# Fitting a nanobody to a DUF503 domain-containing protein

How does a binder cover a surface that is greasy and charged at once? On this DUF503 domain-containing protein, the site mixed leucines and aromatic rings with glutamates and an arginine, across strands and loops. Burying the first kind releases water favorably, while burying the second costs energy unless new polar partners are supplied.

The target sequence: MIIYAEIECLLYESNSLKEKRSLIKKVLSKIKNDFNVSVAELDYHDLWQRTKLGIVTISNEKARAEKVIQSVLKMIDTFPELERTITEIERV

The starting nanobody: QVQLVESGGGLVQAGGSLRLSCAASGFTSYNILVAWYRQAPGKEREWVAAIILGGSNTKYADSVKGRFTISRDNAKNTVYLQMNSLKPEDTAVYYCYVEHSSSYWGQGTQVTVSA

The predicted pose of the binder on its target:
């Protein structure tokens, strides 16, 4: 069971690309460390106030794979600097 | 094509108020962050306030909290910045900023606050 998610976020208070990249690096590192997923920034690399993340997980149980994705989304929502806007989930 | 036009700047005495407008055209998508930035002479451009179109979420820089209010009129596709209790340190060019597929800046509107 493979679940792929694309997650768009808006970033409040960004004054530079450097500030955005520092925040995104922190978010990506926490996802990689805390969850069994592969993750990357997929788009908007040069924009200060937008990011698009791609996340994929695999499990032998559909319910477990879905729970991992939802847990990642919940963790992203704990960052006050971020507003999650568009979340697209594909079950393969 | 996205276009942003700011207006409403001017000269005002300290303690006064101004309302800035940012008229947007060329997009109708929701979940777009519209932000106000300002740049004083010799300083870097700094973030002031932001609102998400299609929602009611707003955020403010600490230096303007309680004095400035950002709002929107979706029928006019316009974002407002109500600036109350203005101080000389609020003197700057104020810019409207949007990111859709690319970044877009307005031309800026001058706000001058005299002592």
């Amino acid at each position: 069971m493979i679940i792929y998610a694309e997650i768009e976020c808006l970033l409040y208070e960004s004054n530079s690309l450097k500030e955005k990249r520092s925040l995104i690096k922190k978010v990506l590192s926490k996802i990689k460390n805390d969850f069994n997923v592969s993750v990357a920034e997929l788009d908007y690399h040069d924009l200060w106030q937008r990011t698009k993340l791609g996340i994929v997980t695999i499990s032998n149980e559909k319910a477990r794979a879905e729970k991992v994705i939802q847990s990642v989304l919940k963790m992203i929502d704990t960052f006050p600097e971020l507003e999650r806007t568009i979340t697209e989930i594909e079950r393969v | 094509q996205v276009q942003l036009v700011e207006s409403g700047g001017g000269l005002v005495q300290a303690g006064g108020s101004l309302r800035l407008s940012c008229a947007a055209s060329g997009f109708t998508s929701y979940n777009i962050l519209v932000a106000w930035y300002r740049q004083a002479p010799g300083k870097e451009r700094e973030w002031v306030a932001a609102i998400i179109l299609g929602g009611s979420n707003t955020k403010y820089a600490d230096s303007v909290k309680g004095r400035f209010t950002i709002s929107r009129d979706n029928a006019k596709n316009t974002v407002y910045l109500q600036m109350n209790s203005l101080k000389p340190e609020d003197t700057a060019v104020y810019y409207c900023y949007v990111e859709h597929s690319s970044s877009y800046w307005g031309q800026g509107t001058q706000v001058t606050v005299s002592a």

All structures and binding effects here came from computation, with nothing measured. Residues were numbered sequentially along each chain, not by an antibody scheme. A script chose each substitution and applied it to the running best, initially a nanobody that the model could not place reliably on the target.

## The binder's CDR loops

The first round, p.Asn31Ala in CDR1, made binding less likely by the model. It removed a polar amide, but neither version had a dependable pose, so contacts offered no explanation.

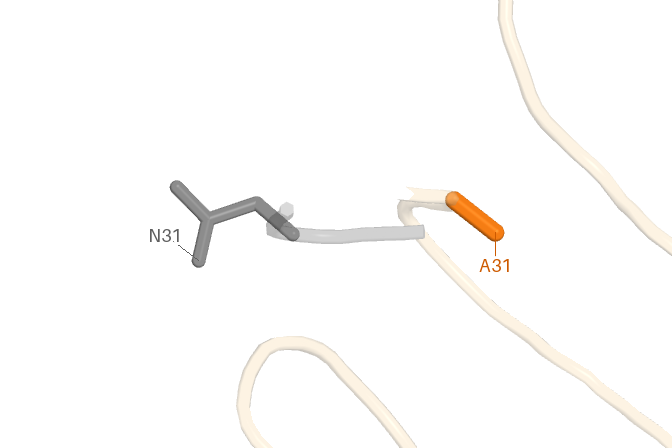
Close-up of p.Asn31Ala, with the old binder laid onto the new pose and no target residue near enough to draw; in close-ups, old side chains are gray, new ones orange and target residues blue. In every panel, a dashed line is a polar contact in that particular model; some don't hold up in repeat predictions, and the text doesn't count them.

With p.Asn57Gln in CDR2, the predicted chance of binding also fell. The amide sat one carbon farther out, and the placement stayed too uncertain to interpret.

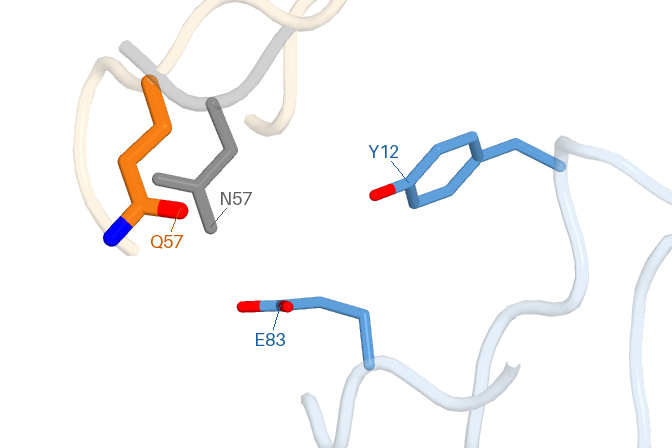
The p.Asn57Gln substitution with the target's Tyr12 and Glu83.

In CDR3, p.Ser102Thr left the model's verdict about the same. Adding a methyl group beside the hydroxyl did not settle the pose.

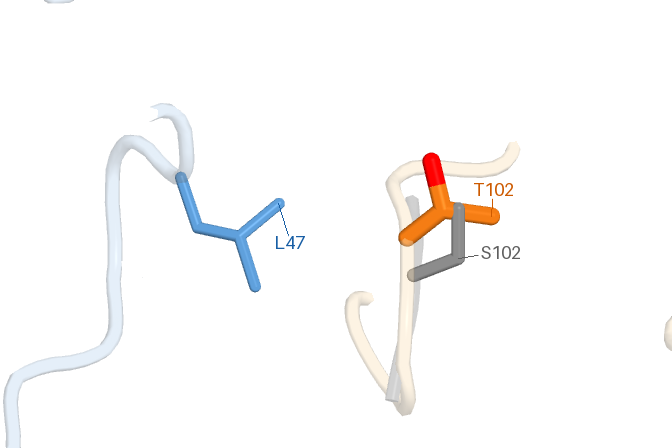
The p.Ser102Thr substitution with the target's Leu47.

Nearby, p.His100Ser was about as likely to bind, by the model. Trading the ring for a small hydroxyl again left the complex unresolved.

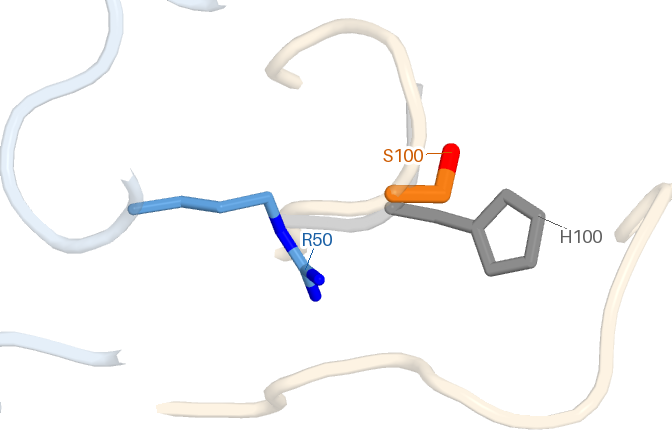
The p.His100Ser substitution with the target's Arg50.

At the same position, p.His100Glu raised the predicted likelihood of binding and became the running best. A credible pose emerged, with the backbone of Glu100 hydrogen-bonded to the target's Arg50. Since serine had not helped, the negative charge may have mattered near that arginine, although no side-chain salt bridge appeared.

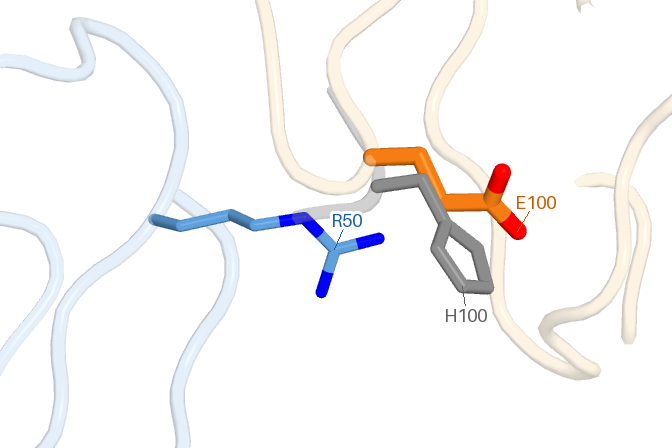
The p.His100Glu substitution with the target's Arg50.

## Around the target's Tyr12 and Trp48

The model judged p.Leu33Tyr, in CDR1, less likely to bind. Leucine had rested against the target's Leu10, Tyr12 and Gln49, and with tyrosine the pose became unreliable. The ring was perhaps too bulky for that space.

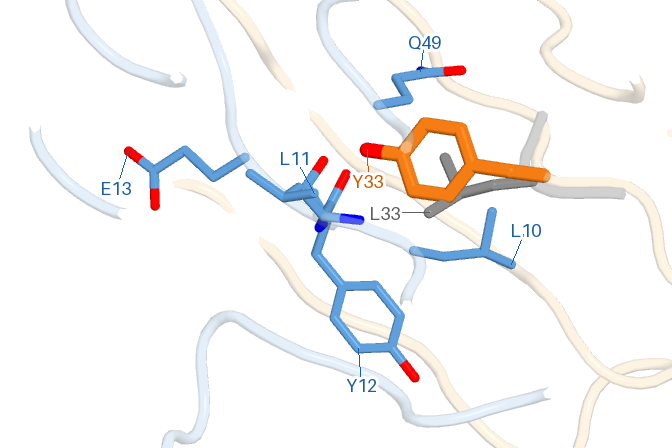
The p.Leu33Tyr variant laid onto the earlier pose, with target residues including Leu10, Tyr12 and Gln49.

Next, p.Tyr97Arg in CDR3 made binding far more likely by the model, and was carried forward. Tyrosine had lain against the target's Trp48 and Gln49, whereas arginine touched only Trp48, and the binder's Ala50 gained contact with the target's Tyr12. A positive guanidinium group can interact favorably with an indole ring, a plausible source of the gain.

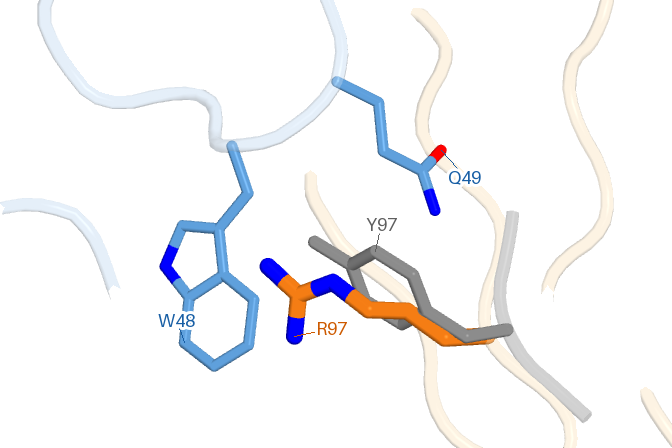
The p.Tyr97Arg substitution with the target's Trp48 and Gln49.

For p.Ser102Glu, the prediction hardly moved, and the running best stood. Both side chains only grazed the target's Leu47. Hydrogen bonds from the binder's Lys59 to the target's Pro80 backbone, and from the binder's Glu100 backbone to Arg50, disappeared without evident cost.

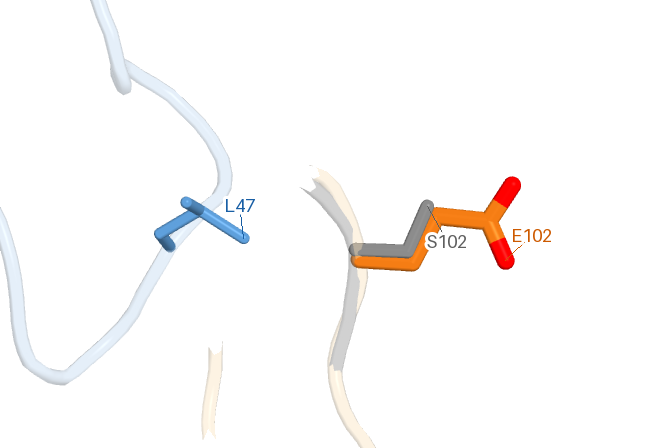
The p.Ser102Glu substitution with the target's Leu47.

After p.Arg97Val, modelled binding was far less likely. Short, branched valine lost the target's Trp48 and merely brushed Gln49. The binder's Trp47 and Asn57 also lost their hydrogen bonds to the target's Tyr12, suggesting a disturbance well beyond the substituted residue.

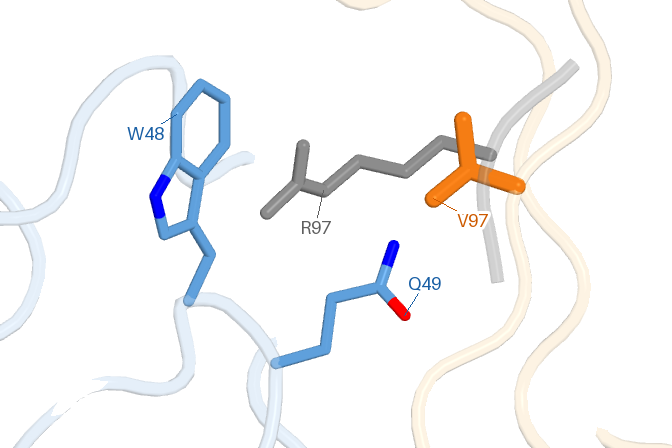
The p.Arg97Val substitution with the target's Trp48 and Gln49.

In CDR2, p.Ile52Tyr gave a design more likely to bind by the model, the new running best. Isoleucine had contacted the target's Leu10, Tyr12 and Glu83; tyrosine lay on Leu10 and Thr85. The binder's Asn31 left Thr85 and hydrogen-bonded to the target's Glu8 and Arg50, its Tyr37 bonded to Gln49, and its Asn57 let go of Tyr12. The broad ring may have seated the binder better across the strands.

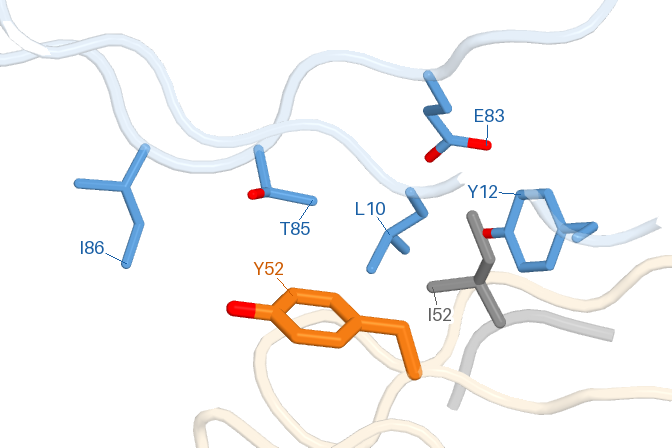
The p.Ile52Tyr substitution with target residues including Leu10, Tyr12, Glu83 and Thr85.

Predicted binding became less likely with p.Arg97Gln. Glutamine exchanged contact with the target's Trp48 for a hydrogen bond to Gln49. The binder's Asn31 shifted from Glu8 and Arg50 to Thr85 and Ile86, and its Tyr37 lost the bond to Gln49. The new polar contacts apparently did not repay these losses.

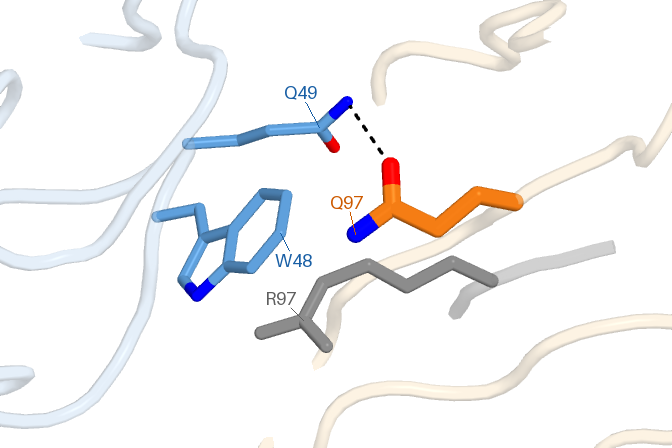
The p.Arg97Gln substitution with the target's Trp48 and Gln49.

## The CDR3 and CDR2 sides of the interface

The substitution p.Glu99Ala left the binder far less likely to bind, by the model. This CDR3 glutamate had nestled along the target's Leu47 through Arg50, hydrogen-bonding to the backbone of Trp48, Gln49 and Arg50. Alanine had no side-chain acceptor to offer, and no trustworthy pose remained.

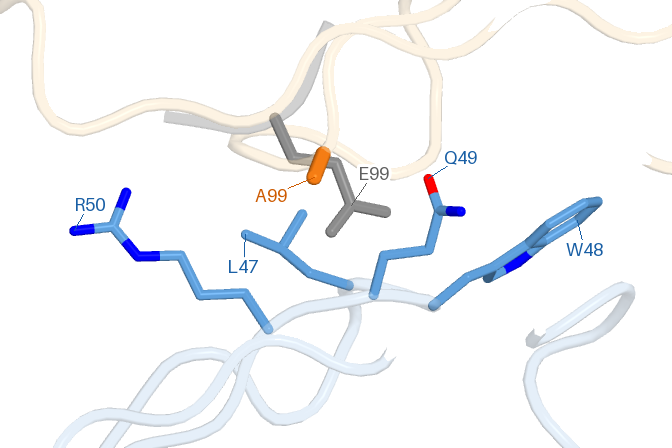
The p.Glu99Ala substitution with the target's Leu47, Trp48, Gln49 and Arg50.

Over in CDR2, p.Asn57Phe sharply lowered the predicted chance of binding. Asparagine had hydrogen-bonded to the target's Glu83; phenylalanine pressed against Glu83 and Tyr12, probably covering the carboxylate without satisfying it. Elsewhere, the binder's Asn31 traded Arg50 for Thr85 and Ile86, while its Tyr37 and Ala50 lost packing against Gln49 and Tyr12, respectively.

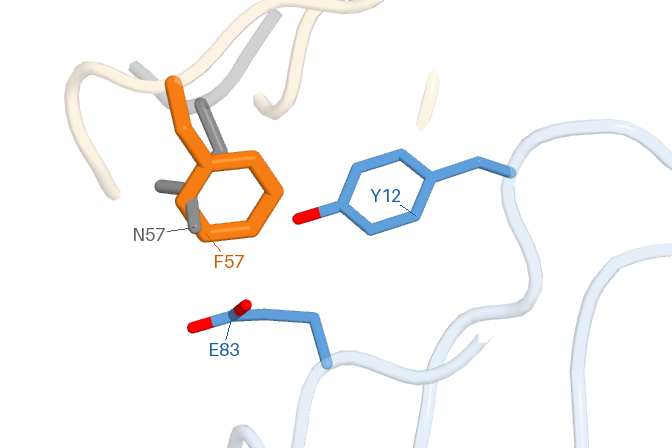
The p.Asn57Phe substitution, with the old binder laid onto the new pose, beside the target's Tyr12 and Glu83.

The model also found p.Lys59Leu far less likely to bind. Lysine had lain against the target's Tyr12, and with leucine the placement was uncertain. Reach or charge may have mattered, but this round could not separate them.

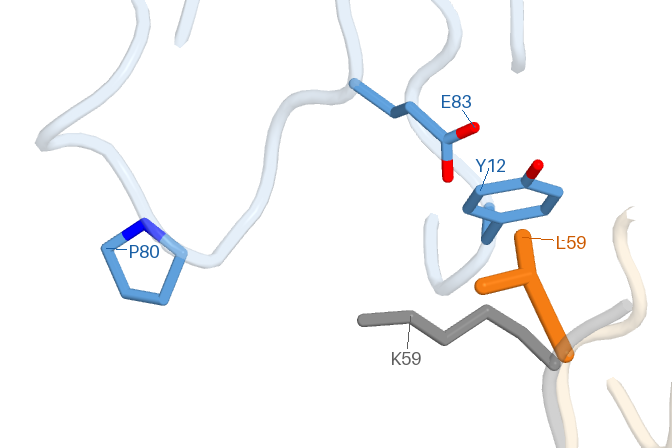
The p.Lys59Leu variant laid onto the earlier pose, with the target's Tyr12, Pro80 and Glu83.

With p.Glu99Ile, binding was much less likely in the model. The glutamate's hold on the target's Trp48 loop gave way to an unresolved pose, suggesting that hydrophobic bulk could not replace its hydrogen bonds.

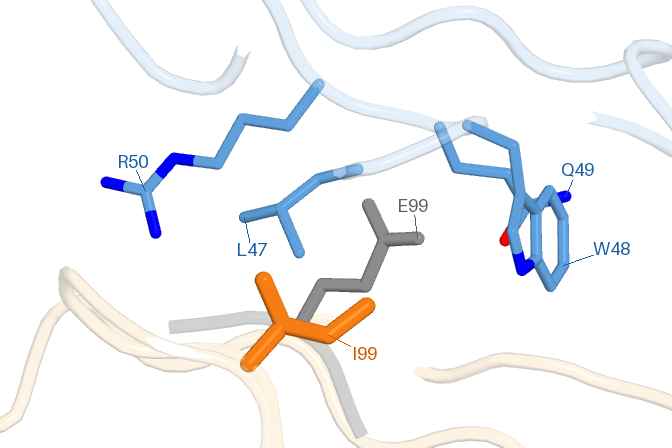
The p.Glu99Ile substitution with the target's Leu47, Trp48, Gln49 and Arg50.

Restoring the original residue through p.Arg97Tyr reduced the modelled likelihood of binding. Tyrosine touched the target's Gln49 as well as Trp48, yet trailed arginine. Contacts alone did not explain this, though arginine was the only positively charged residue tried here.

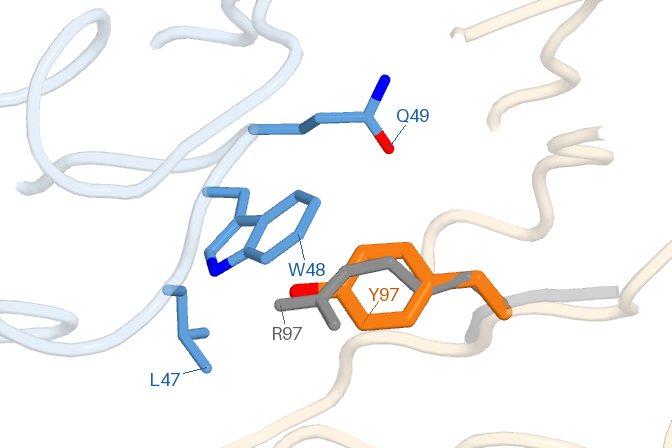
The p.Arg97Tyr substitution with the target's Leu47, Trp48 and Gln49.

A steep drop in the predicted chance of binding followed p.Glu99Tyr. Despite its hydroxyl, tyrosine yielded no dependable pose. Taken with alanine and isoleucine, this suggested that the target's loop backbone needed the carboxylate that glutamate had supplied.

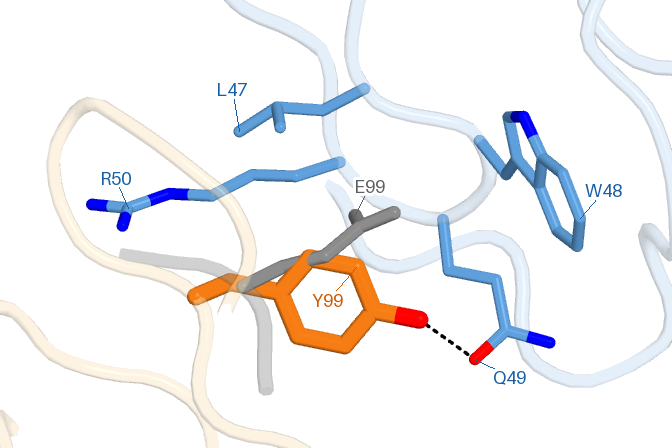
The p.Glu99Tyr substitution with the target's Leu47, Trp48, Gln49 and Arg50.

## CDR1 and the target's Leu10

By the model, p.Leu33Ile was more likely to bind, and it became the running best. Isoleucine kept leucine's contacts with the target's Leu10, Tyr12 and Gln49, and added Arg50. The binder's Arg45 now touched Trp48 and its Tyr52 touched Tyr12, while its Tyr37 stopped packing against Gln49 and its Glu99 backbone lost a bond to Arg50. Different branching at the same size seemed to fit where tyrosine had not.

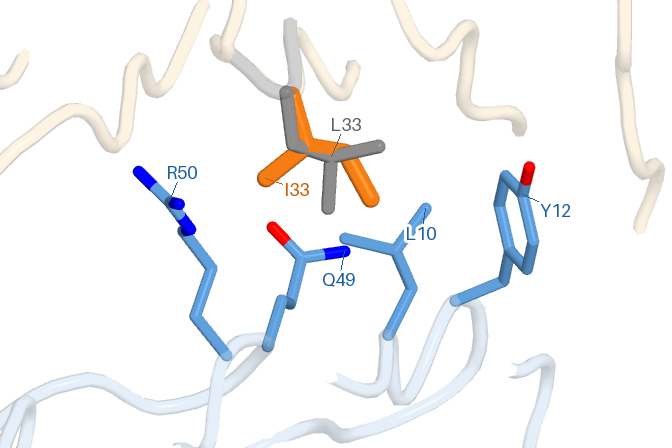
The p.Leu33Ile substitution with the target's Leu10, Tyr12, Gln49 and Arg50.

## The interface as a whole

The best design overall carried p.Leu33Ile, p.Ile52Tyr, p.Tyr97Arg and p.His100Glu. By the model, it was far more likely to bind than the start, with a confidently placed interface.

Its sequence: QVQLVESGGGLVQAGGSLRLSCAASGFTSYNIIVAWYRQAPGKEREWVAAIYLGGSNTKYADSVKGRFTISRDNAKNTVYLQMNSLKPEDTAVYYCRVEESSSYWGQGTQVTVSA

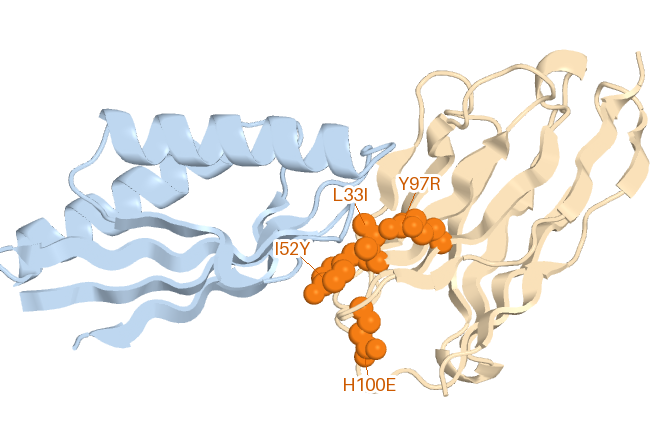
The whole final complex, with the target pale blue, the binder pale orange and side chains differing from the start as orange spheres.

At the target's Trp48 loop, the predictions favored binder Glu99 to hydrogen-bond with the backbone, Arg97 against the indole, and an acidic residue at 100 near Arg50. Over the target's Leu10 and Tyr12, they favored compact, aliphatic Ile33 and aromatic Tyr52, with Lys59 alongside. Small amides suited the charged edges: binder Asn31 at Glu8 and Arg50, and Asn57 at Glu83. The framework's Tyr37, Arg45, Trp47 and Trp105 also made contacts but were never varied, and position 102 tolerated both substitutions tried.

The predictions argued against losing the carboxylate at binder position 99, replacing the positive side chains at 97 or 59, putting a ring at 33, or altering the asparagines at 31 and 57, especially by setting a nonpolar ring against the target's Glu83.